Mutating a minibinder against a Clostridium sugar transporter subunit

The target was subunit IIA of the PTS lactose/cellobiose transporter from Clostridium.

Target sequence: MNEELIVMDIIVSAGEAKGYLYEALSKAKEGKFEEVDALFEKAEEALGRAHDIQTSLITREANGEKLNVSILFVHSQDHLMTCMSEKNLIREIIEMRRERQA

Starting binder: SNPWVDDISDPRNEKGAREFLRRVEKATPDELEQLIVDLIAVRAEKQAQPGDPQQVVAADFLTDVIAGLRQIIRAKRAQ

Modelled complex:
Amino acid sequence: MNEELIVMDIIVSAGEAKGYLYEALSKAKEGKFEEVDALFEKAEEALGRAHDIQTSLITREANGEKLNVSILFVHSQDHLMTCMSEKNLIREIIEMRRERQA
Amino acid sequence: SNPWVDDISDPRNEKGAREFLRRVEKATPDELEQLIVDLIAVRAEKQAQPGDPQQVVAADFLTDVIAGLRQIIRAKRAQ
């Protein structure tokens, strides 16, 4: 039970971050670059929450707690990692569009 | 409308997401099964808009939320 809620929290936090990243890309397409930095801050805060959860689990395991690792947990880690990669790429795409702004 | 459905229908809602998780922790399996039915419908509405990246992101997100809810239901029924 507790592990299932933790996995859900990771899923929700990673999804939140991805939503903000794609909103930032949308704002850049509209030329609203002043909103991009705030959206990236929100994405980084959400990713930070997911990372903090992951770190707490690593600490609990290192302290001897036996944790269940589900396939859905592994999937949530995949989303966290791909979201971090998408963040870096979306930032570069936005900077390319900003440089082409007349 | 169902407030916890609204809270999680768009992932860009930190306050809604925190409240959603609190409600899920306290919910019965039957309540969570109804929530899944409602979220499947919301996901279908978003999937009908494949040209809108925000709807695509939200639909993919709801797929993961639904899977997590099923695992929570299973854990609650095993207790």

Every structure and binding outcome here came from computation, not experiment.

The first mutant was Glu25Ala, at a position in the binder's second helix that rested against the target's Leu5. The mutation was predicted to leave binding about as tight as before. Alanine still reached Leu5, so that contact apparently did not need the acidic group. The starting design remained the current lead.

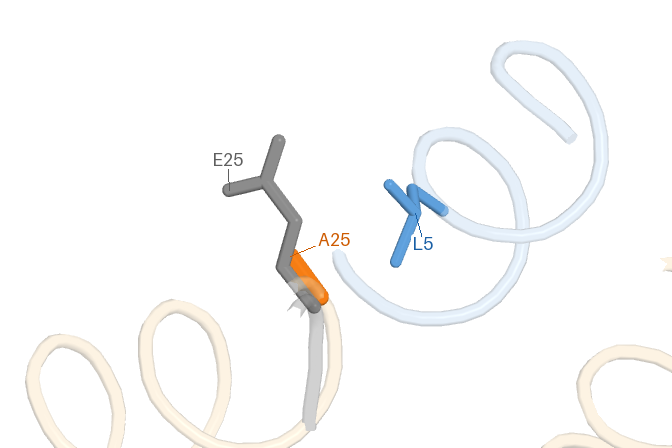
Glu25Ala beside the target's Leu5, with the old side chain in gray, the new one in orange and the target in blue. Throughout, dashed lines are the polar contacts of just the one model drawn; the text counts only contacts that most of the models share.

Next came Arg12Gln + Ala67Phe. The binder's Arg12, in a loop, lay against the target's Gly19 and Tyr20 and formed a salt bridge with Glu23, while Ala67 touched the target's Leu72. This variant was expected to bind less strongly. Glutamine exchanged the salt bridge for a hydrogen bond, and phenylalanine found no partner beyond Leu72. Losing the charge pair may have hurt, though either mutation could have been responsible.

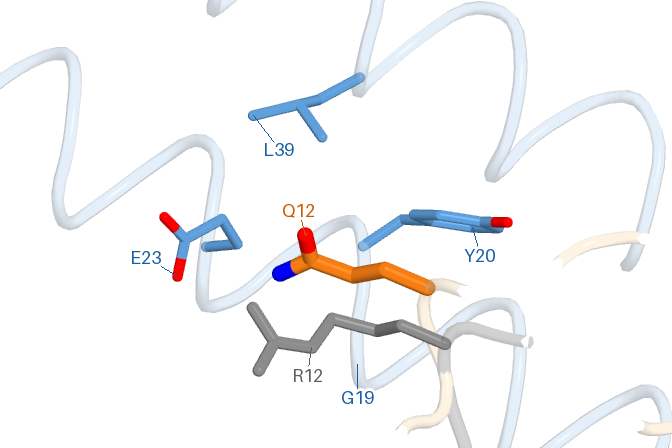
Arg12Gln with the target's Gly19, Tyr20 and Glu23.

Ala41Gly altered a residue in the binder's third helix that had no consistent contact with the target. By the model's reckoning, it was about as good a binder as the current lead. Glycine made no lasting contact either, as might be expected away from the interface, and it was not kept.

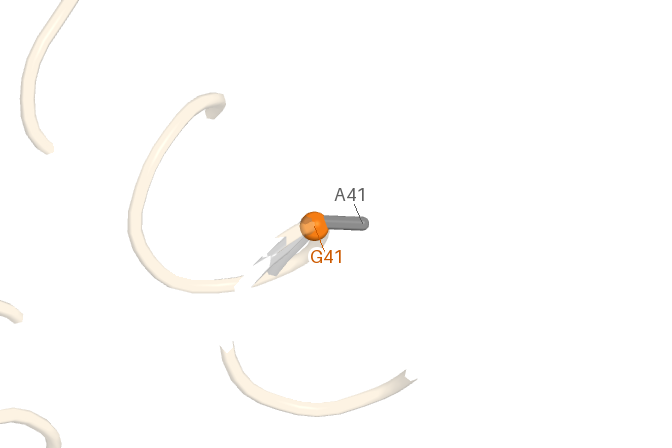
Ala41Gly, with no target residue near enough to draw.

Val57Ala shortened a side chain in the binder's fourth helix that leaned on the target's Lys18 and Tyr22. Predicted binding stayed about as tight. Alanine lost both contacts, but the binder's Leu21, Phe61 and Ile72 picked up hydrophobic contacts elsewhere, which may have compensated. The current lead was unchanged.

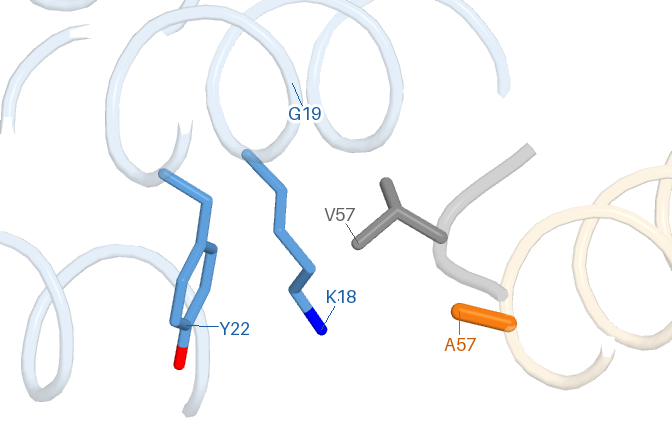
Val57Ala near the target's Lys18, Gly19 and Tyr22.

Arg18Met + Asp64His changed two charged binder residues. Arg18 formed a salt bridge with the target's Asp9, and Asp64 touched the target's Ile11 and hydrogen-bonded to His75 and His79. The variant was computed to bind far less strongly. Methionine had no stable contact, and histidine kept only the hydrogen bond to His75. Two polar anchors had been disturbed at once, and both could have contributed.

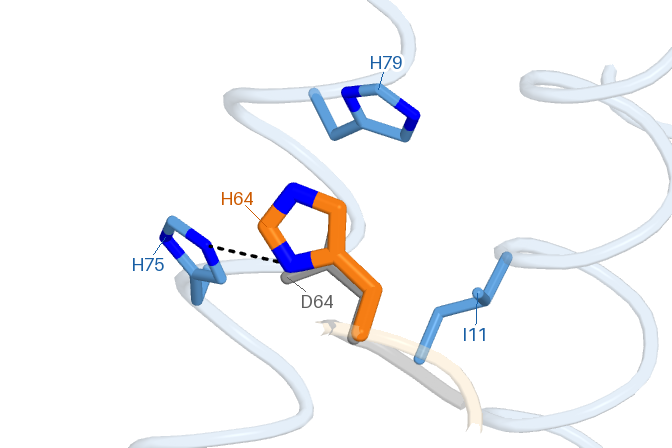
Asp64His among the target's Ile11, His75 and His79.

In Glu14Met + Gln54Asn, the binder gave up a glutamate that paired with the target's Arg49 but sat near the like-charged Glu16. It also gave up a glutamine that touched the target's Tyr22 and Glu23 and hydrogen-bonded to the Gly19 backbone. The model rated this a weaker binder than the current lead. Methionine merely rested on Glu16, and the shorter asparagine only grazed Tyr22. Both positions lost polar contacts, a plausible cause.

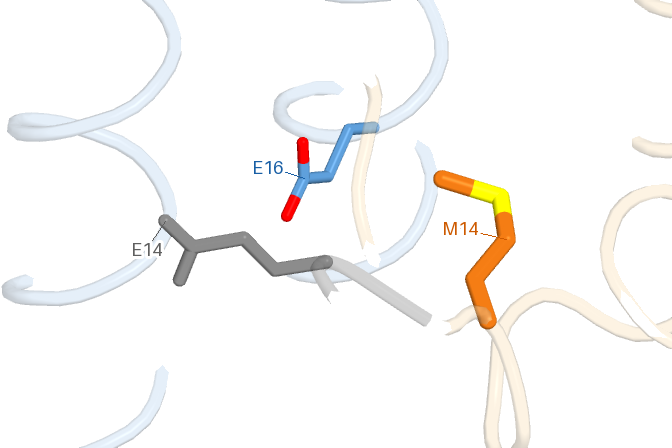
Glu14Met by the target's Glu16, with the old binder overlaid on the new pose.

Arg12Lys + Glu14Gln replaced the binder residues that formed salt bridges with the target's Glu23 and Arg49, respectively. The pair left the binder holding the target less tightly in the prediction. Lysine kept the Glu23 bridge but lost Gly19, while glutamine only brushed its neighbors. Neutralizing position 14 removed a repulsion along with an attraction, perhaps a poor trade, though lysine may have shared the blame.

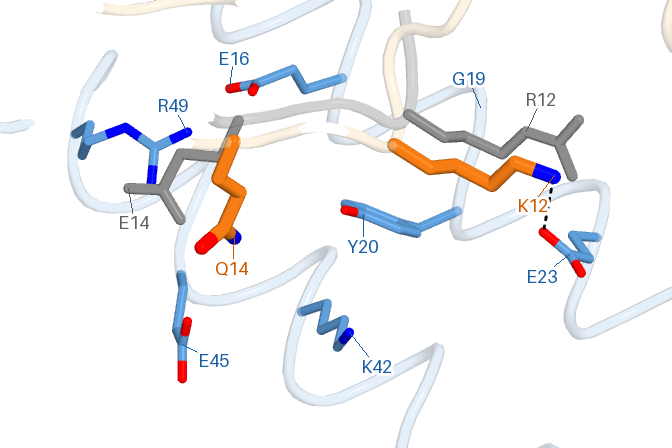
Arg12Lys + Glu14Gln with target residues including Glu16, Tyr20, Glu23, Glu45 and Arg49.

Glu25Ala + Phe61Tyr combined the earlier trim beside the target's Leu5 with a change to the binder ring lying over the target's Val12 and Gly15. This variant was predicted to bind less strongly. Both new residues kept the old contacts. Since Glu25Ala alone had made little difference, tyrosine was the likelier cause, possibly because its hydroxyl found no hydrogen-bond partner on this nonpolar patch.

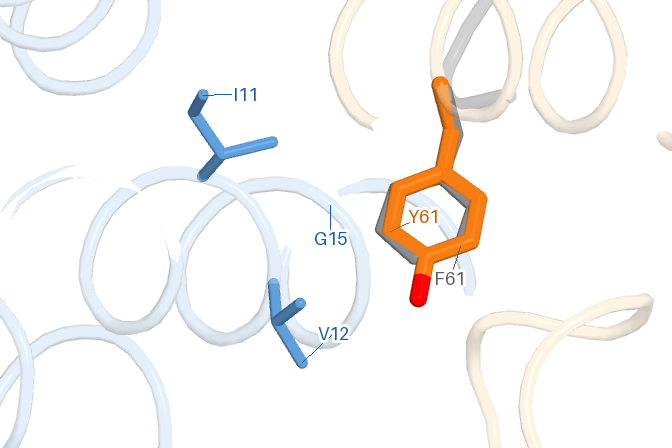
Phe61Tyr over the target's Ile11, Val12 and Gly15.

Glu14Arg + Pro53Val reversed the binder's charge between the target's Glu16 and Arg49, and replaced a proline that scarcely reached the target's Tyr22. By the model's reckoning, this was a stronger binder, and it became the current lead. Arginine formed salt bridges with the target's Glu16 and Glu45, while valine settled against Tyr22. Two acidic partners may have outweighed the new repulsion from Arg49, but the extra packing could also have helped.

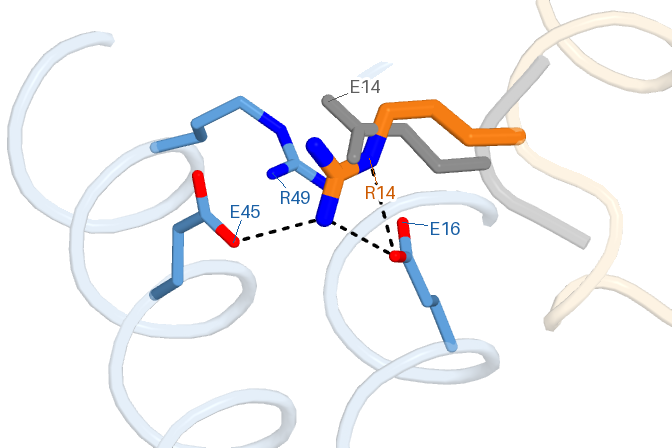
Glu14Arg with the target's Glu16, Glu45 and Arg49.

Gln71Arg put a positive charge on a residue in the binder's fourth helix that touched the target's Leu72. It left predicted binding far weaker. Arginine still touched Leu72 but gained no salt bridge, and the binder's Ala75 lost contact with the target's Glu4. An unpaired charge beside a leucine may have been costly, although the contacts hardly explained so large a drop.

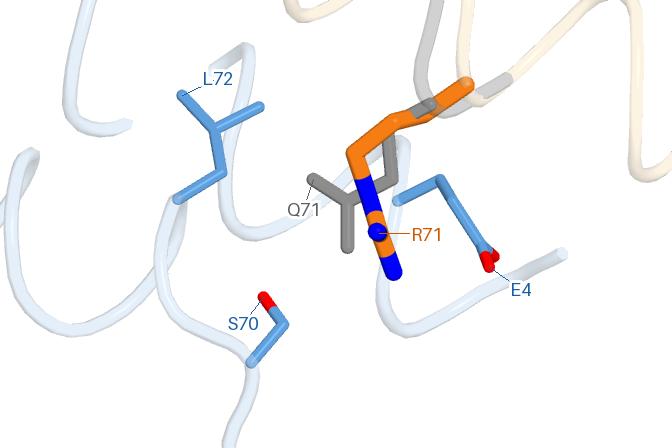
Gln71Arg near the target's Glu4, Ser70 and Leu72.

Glu25Ala, next to the target's Leu5, was then tried on the binder carrying Arg14 and Val53. The variant was expected to bind more strongly and became the current lead. Alanine kept the Leu5 contact, and the binder's Gln54 regained a hydrogen bond to the target's Gly19 backbone that the previous lead had lost. The same mutation had been neutral earlier, so its value seemed to depend on the surrounding sequence, perhaps through a shift in how the binder sat.

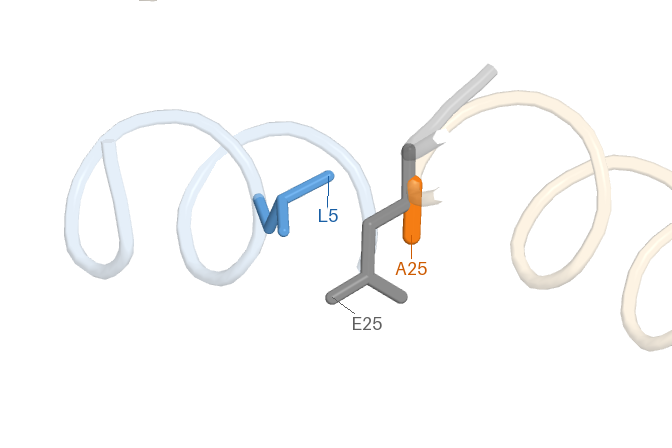
Glu25Ala beside the target's Leu5.

Leu21Ala cut back a side chain in the binder's second helix that nestled against the target's Met8, Asp9 and Val12. The model made this a far weaker binder than the current lead. Alanine held none of those contacts, and the binder's Pro11 and Arg12 lost some of theirs too. Leucine's bulk probably filled a hydrophobic space that a methyl group could not, helping to seat the rest of the interface.

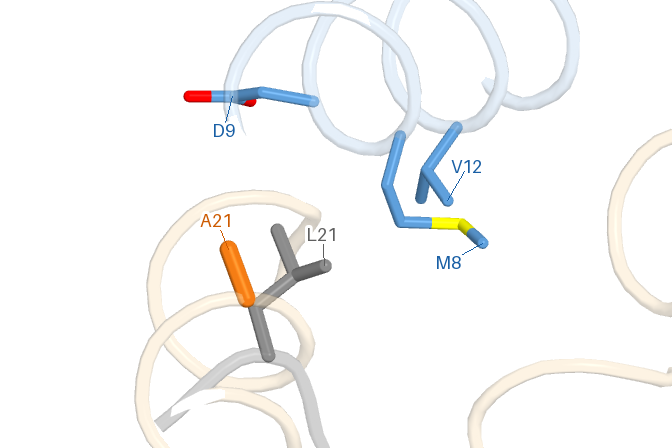
Leu21Ala facing the target's Met8, Asp9 and Val12.

Phe61Tyr + Asp64Gln changed neighbors on the binder's fourth helix. Phe61 now covered the target's Ile11, Val12 and Gly15, and Asp64 touched Ile11 while hydrogen-bonding to His75 and His79. The mutations left the binder gripping far less tightly in the model. Tyrosine retained only Gly15, and glutamine kept both hydrogen bonds but lost Ile11. Poorer hydrophobic packing, the missing negative charge beside the histidines, or both could have explained the result.

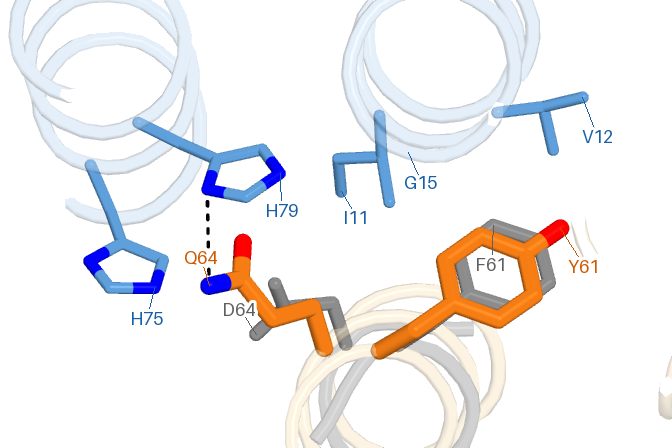
Phe61Tyr + Asp64Gln with the target's Ile11, Val12, Gly15, His75 and His79.

Arg14Asn + Val57Tyr came next. The binder's Arg14 paired with the target's Glu16 and Glu45 and hydrogen-bonded to the Lys42 backbone, while Val57 touched the target's Lys18 and Tyr22. This variant was computed to bind far less strongly. Asparagine barely reached the target, tyrosine kept only Lys18, and the binder's Arg12 lost its bridge to the target's Glu23. Losing these charge pairs likely mattered, and the bulky ring may also have displaced the binder.

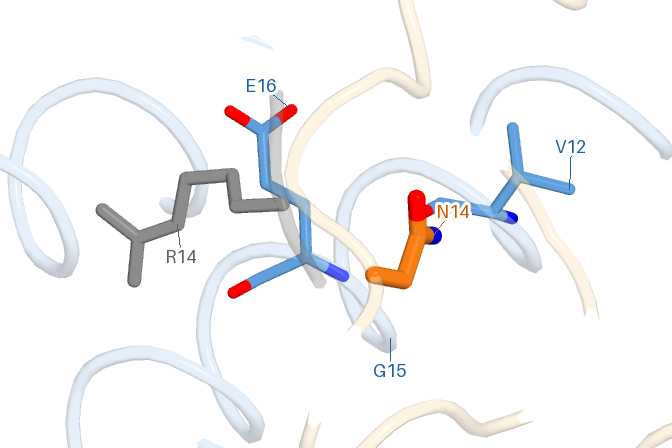
Arg14Asn near the target's Val12, Gly15 and Glu16, with the old binder overlaid on the new pose.

Val57Ile + Leu69Tyr enlarged two binder residues, the first lying against the target's Lys18 and Tyr22 and the second against its Met8. By the model's reckoning, this was a far weaker binder than the current lead. Both kept their partners, and only the contact between the binder's Ala75 and the target's Met1 disappeared. Crowding was possible, but the contacts did not account for the outcome.

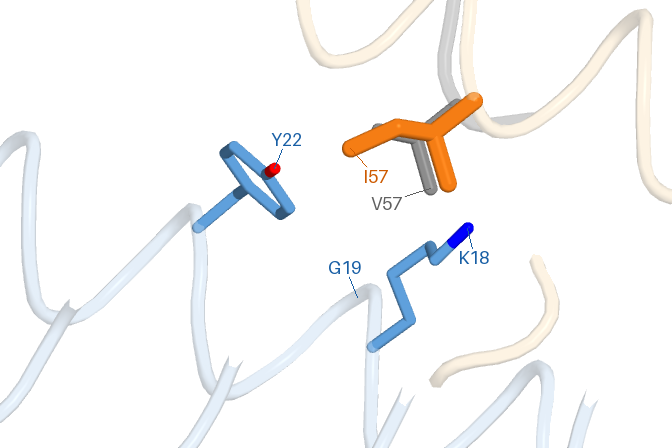
Val57Ile near the target's Lys18, Gly19 and Tyr22.

Trp4Met + Ala17Asn changed a residue in the binder's first helix with no regular target contact, and one in its second that just reached the target's Val12. The pair was predicted to tighten binding and became the current lead. Asparagine packed against Val12, as did the binder's Ile8, and the binder's Arg18 added a hydrogen bond to the target's Ser13. A closer fit around Val12 was a plausible reason. Methionine stayed off the target but could have helped indirectly by reshaping the binder.

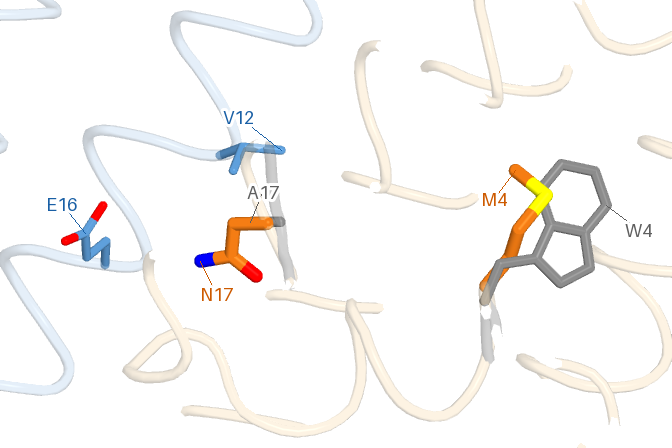
Trp4Met + Ala17Asn with the target's Val12 and Glu16.

Arg12Lys + Asn17Trp replaced the binder's arginine on the target's Gly19, Tyr20 and Glu23, along with the new asparagine on Val12. The variant was expected to bind far less strongly. Lysine lost the Glu23 salt bridge. Tryptophan reached both Val12 and Glu16, but the binder's Ile8 and Pro11 lost target contacts and Arg18 lost its bond to Ser13. The large ring may have pushed its neighbors away, adding to any cost from the broken bridge.

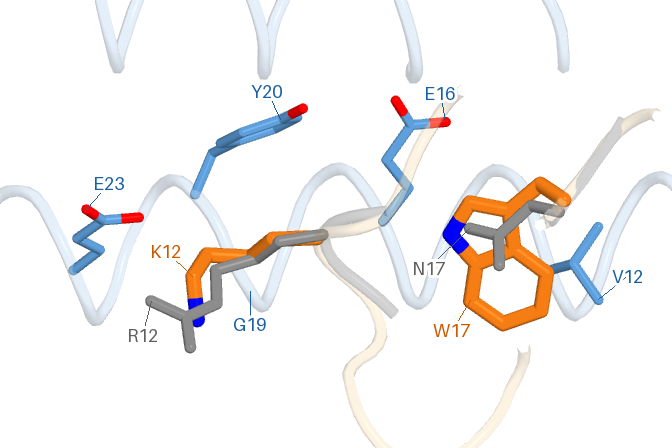
Arg12Lys + Asn17Trp with the target's Val12, Glu16, Gly19, Tyr20 and Glu23.

Arg18Tyr + Gln54Arg changed the binder's arginine that engaged the target's Asp9, Ser13 and Arg49, and its glutamine that hydrogen-bonded to the target's Gly19 backbone. The model judged this a weaker binder than the current lead. Arg54 formed a salt bridge with the target's Glu23 and touched Tyr22 and Ser26, but Tyr18 made no sustained contact. The new interactions apparently could not make up for those lost at the two positions.

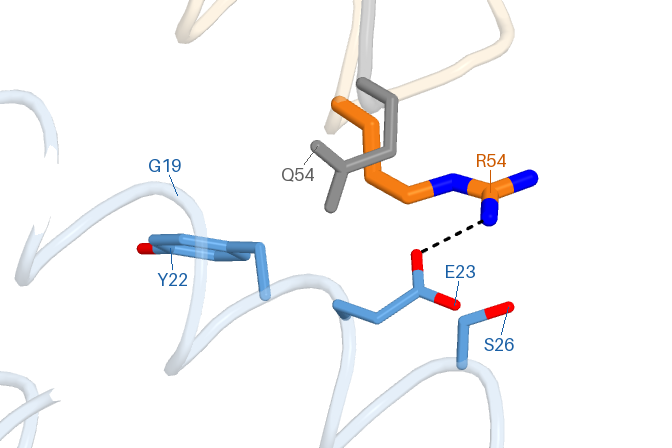
Gln54Arg with the target's Gly19, Tyr22, Glu23 and Ser26.

The best design overall carried Trp4Met + Glu14Arg + Ala17Asn + Glu25Ala + Pro53Val. It was predicted to bind far better than the starting design, with a confidently modelled interface.

Final binder: SNPMVDDISDPRNRKGNREFLRRVAKATPDELEQLIVDLIAVRAEKQAQPGDVQQVVAADFLTDVIAGLRQIIRAKRAQ

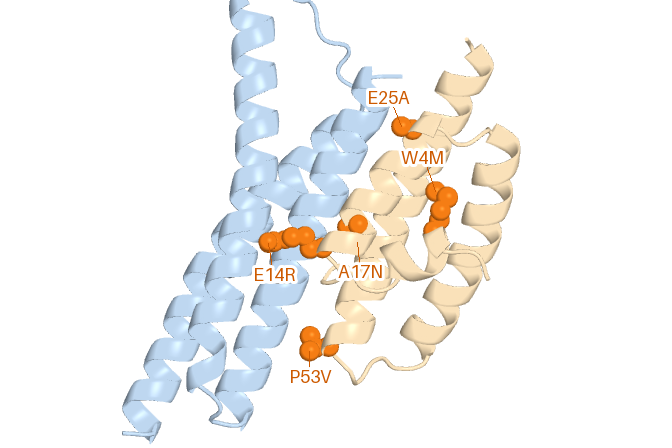
The final complex, with the target in pale blue, the binder in pale orange and the mutated side chains as orange spheres.

The predictions favored a binder that covered the target's Met8, Val12 and Gly15 with well-fitted hydrophobic side chains. Leu21 had the clearest support, since shrinking it alone was very costly. Phenylalanine was preferred to tyrosine at binder position 61, and Val65, Leu69 and Ile72 completed the packing around Met8. Modest side chains suited the nearby and outer positions: Asn17 on the target's Val12, Ala25 on Leu5 and Val53 on Tyr22.

Around that core, the predictions favored matched charges, with the binder's Arg12 facing the target's Glu23, Arg14 facing Glu16 and Glu45, and Arg18 facing Asp9. The binder's Asp64 was best left beside the target's His75 and His79, and neutral Gln71 beside Leu72. Most of these preferences came from paired mutations, so their individual weights remained uncertain. The changes to avoid, as far as the model showed, were removing those charges, placing arginine at binder position 71, and adding large aromatic rings at 17, 57 or 69, each of which appeared only in a mutant predicted to bind far less well.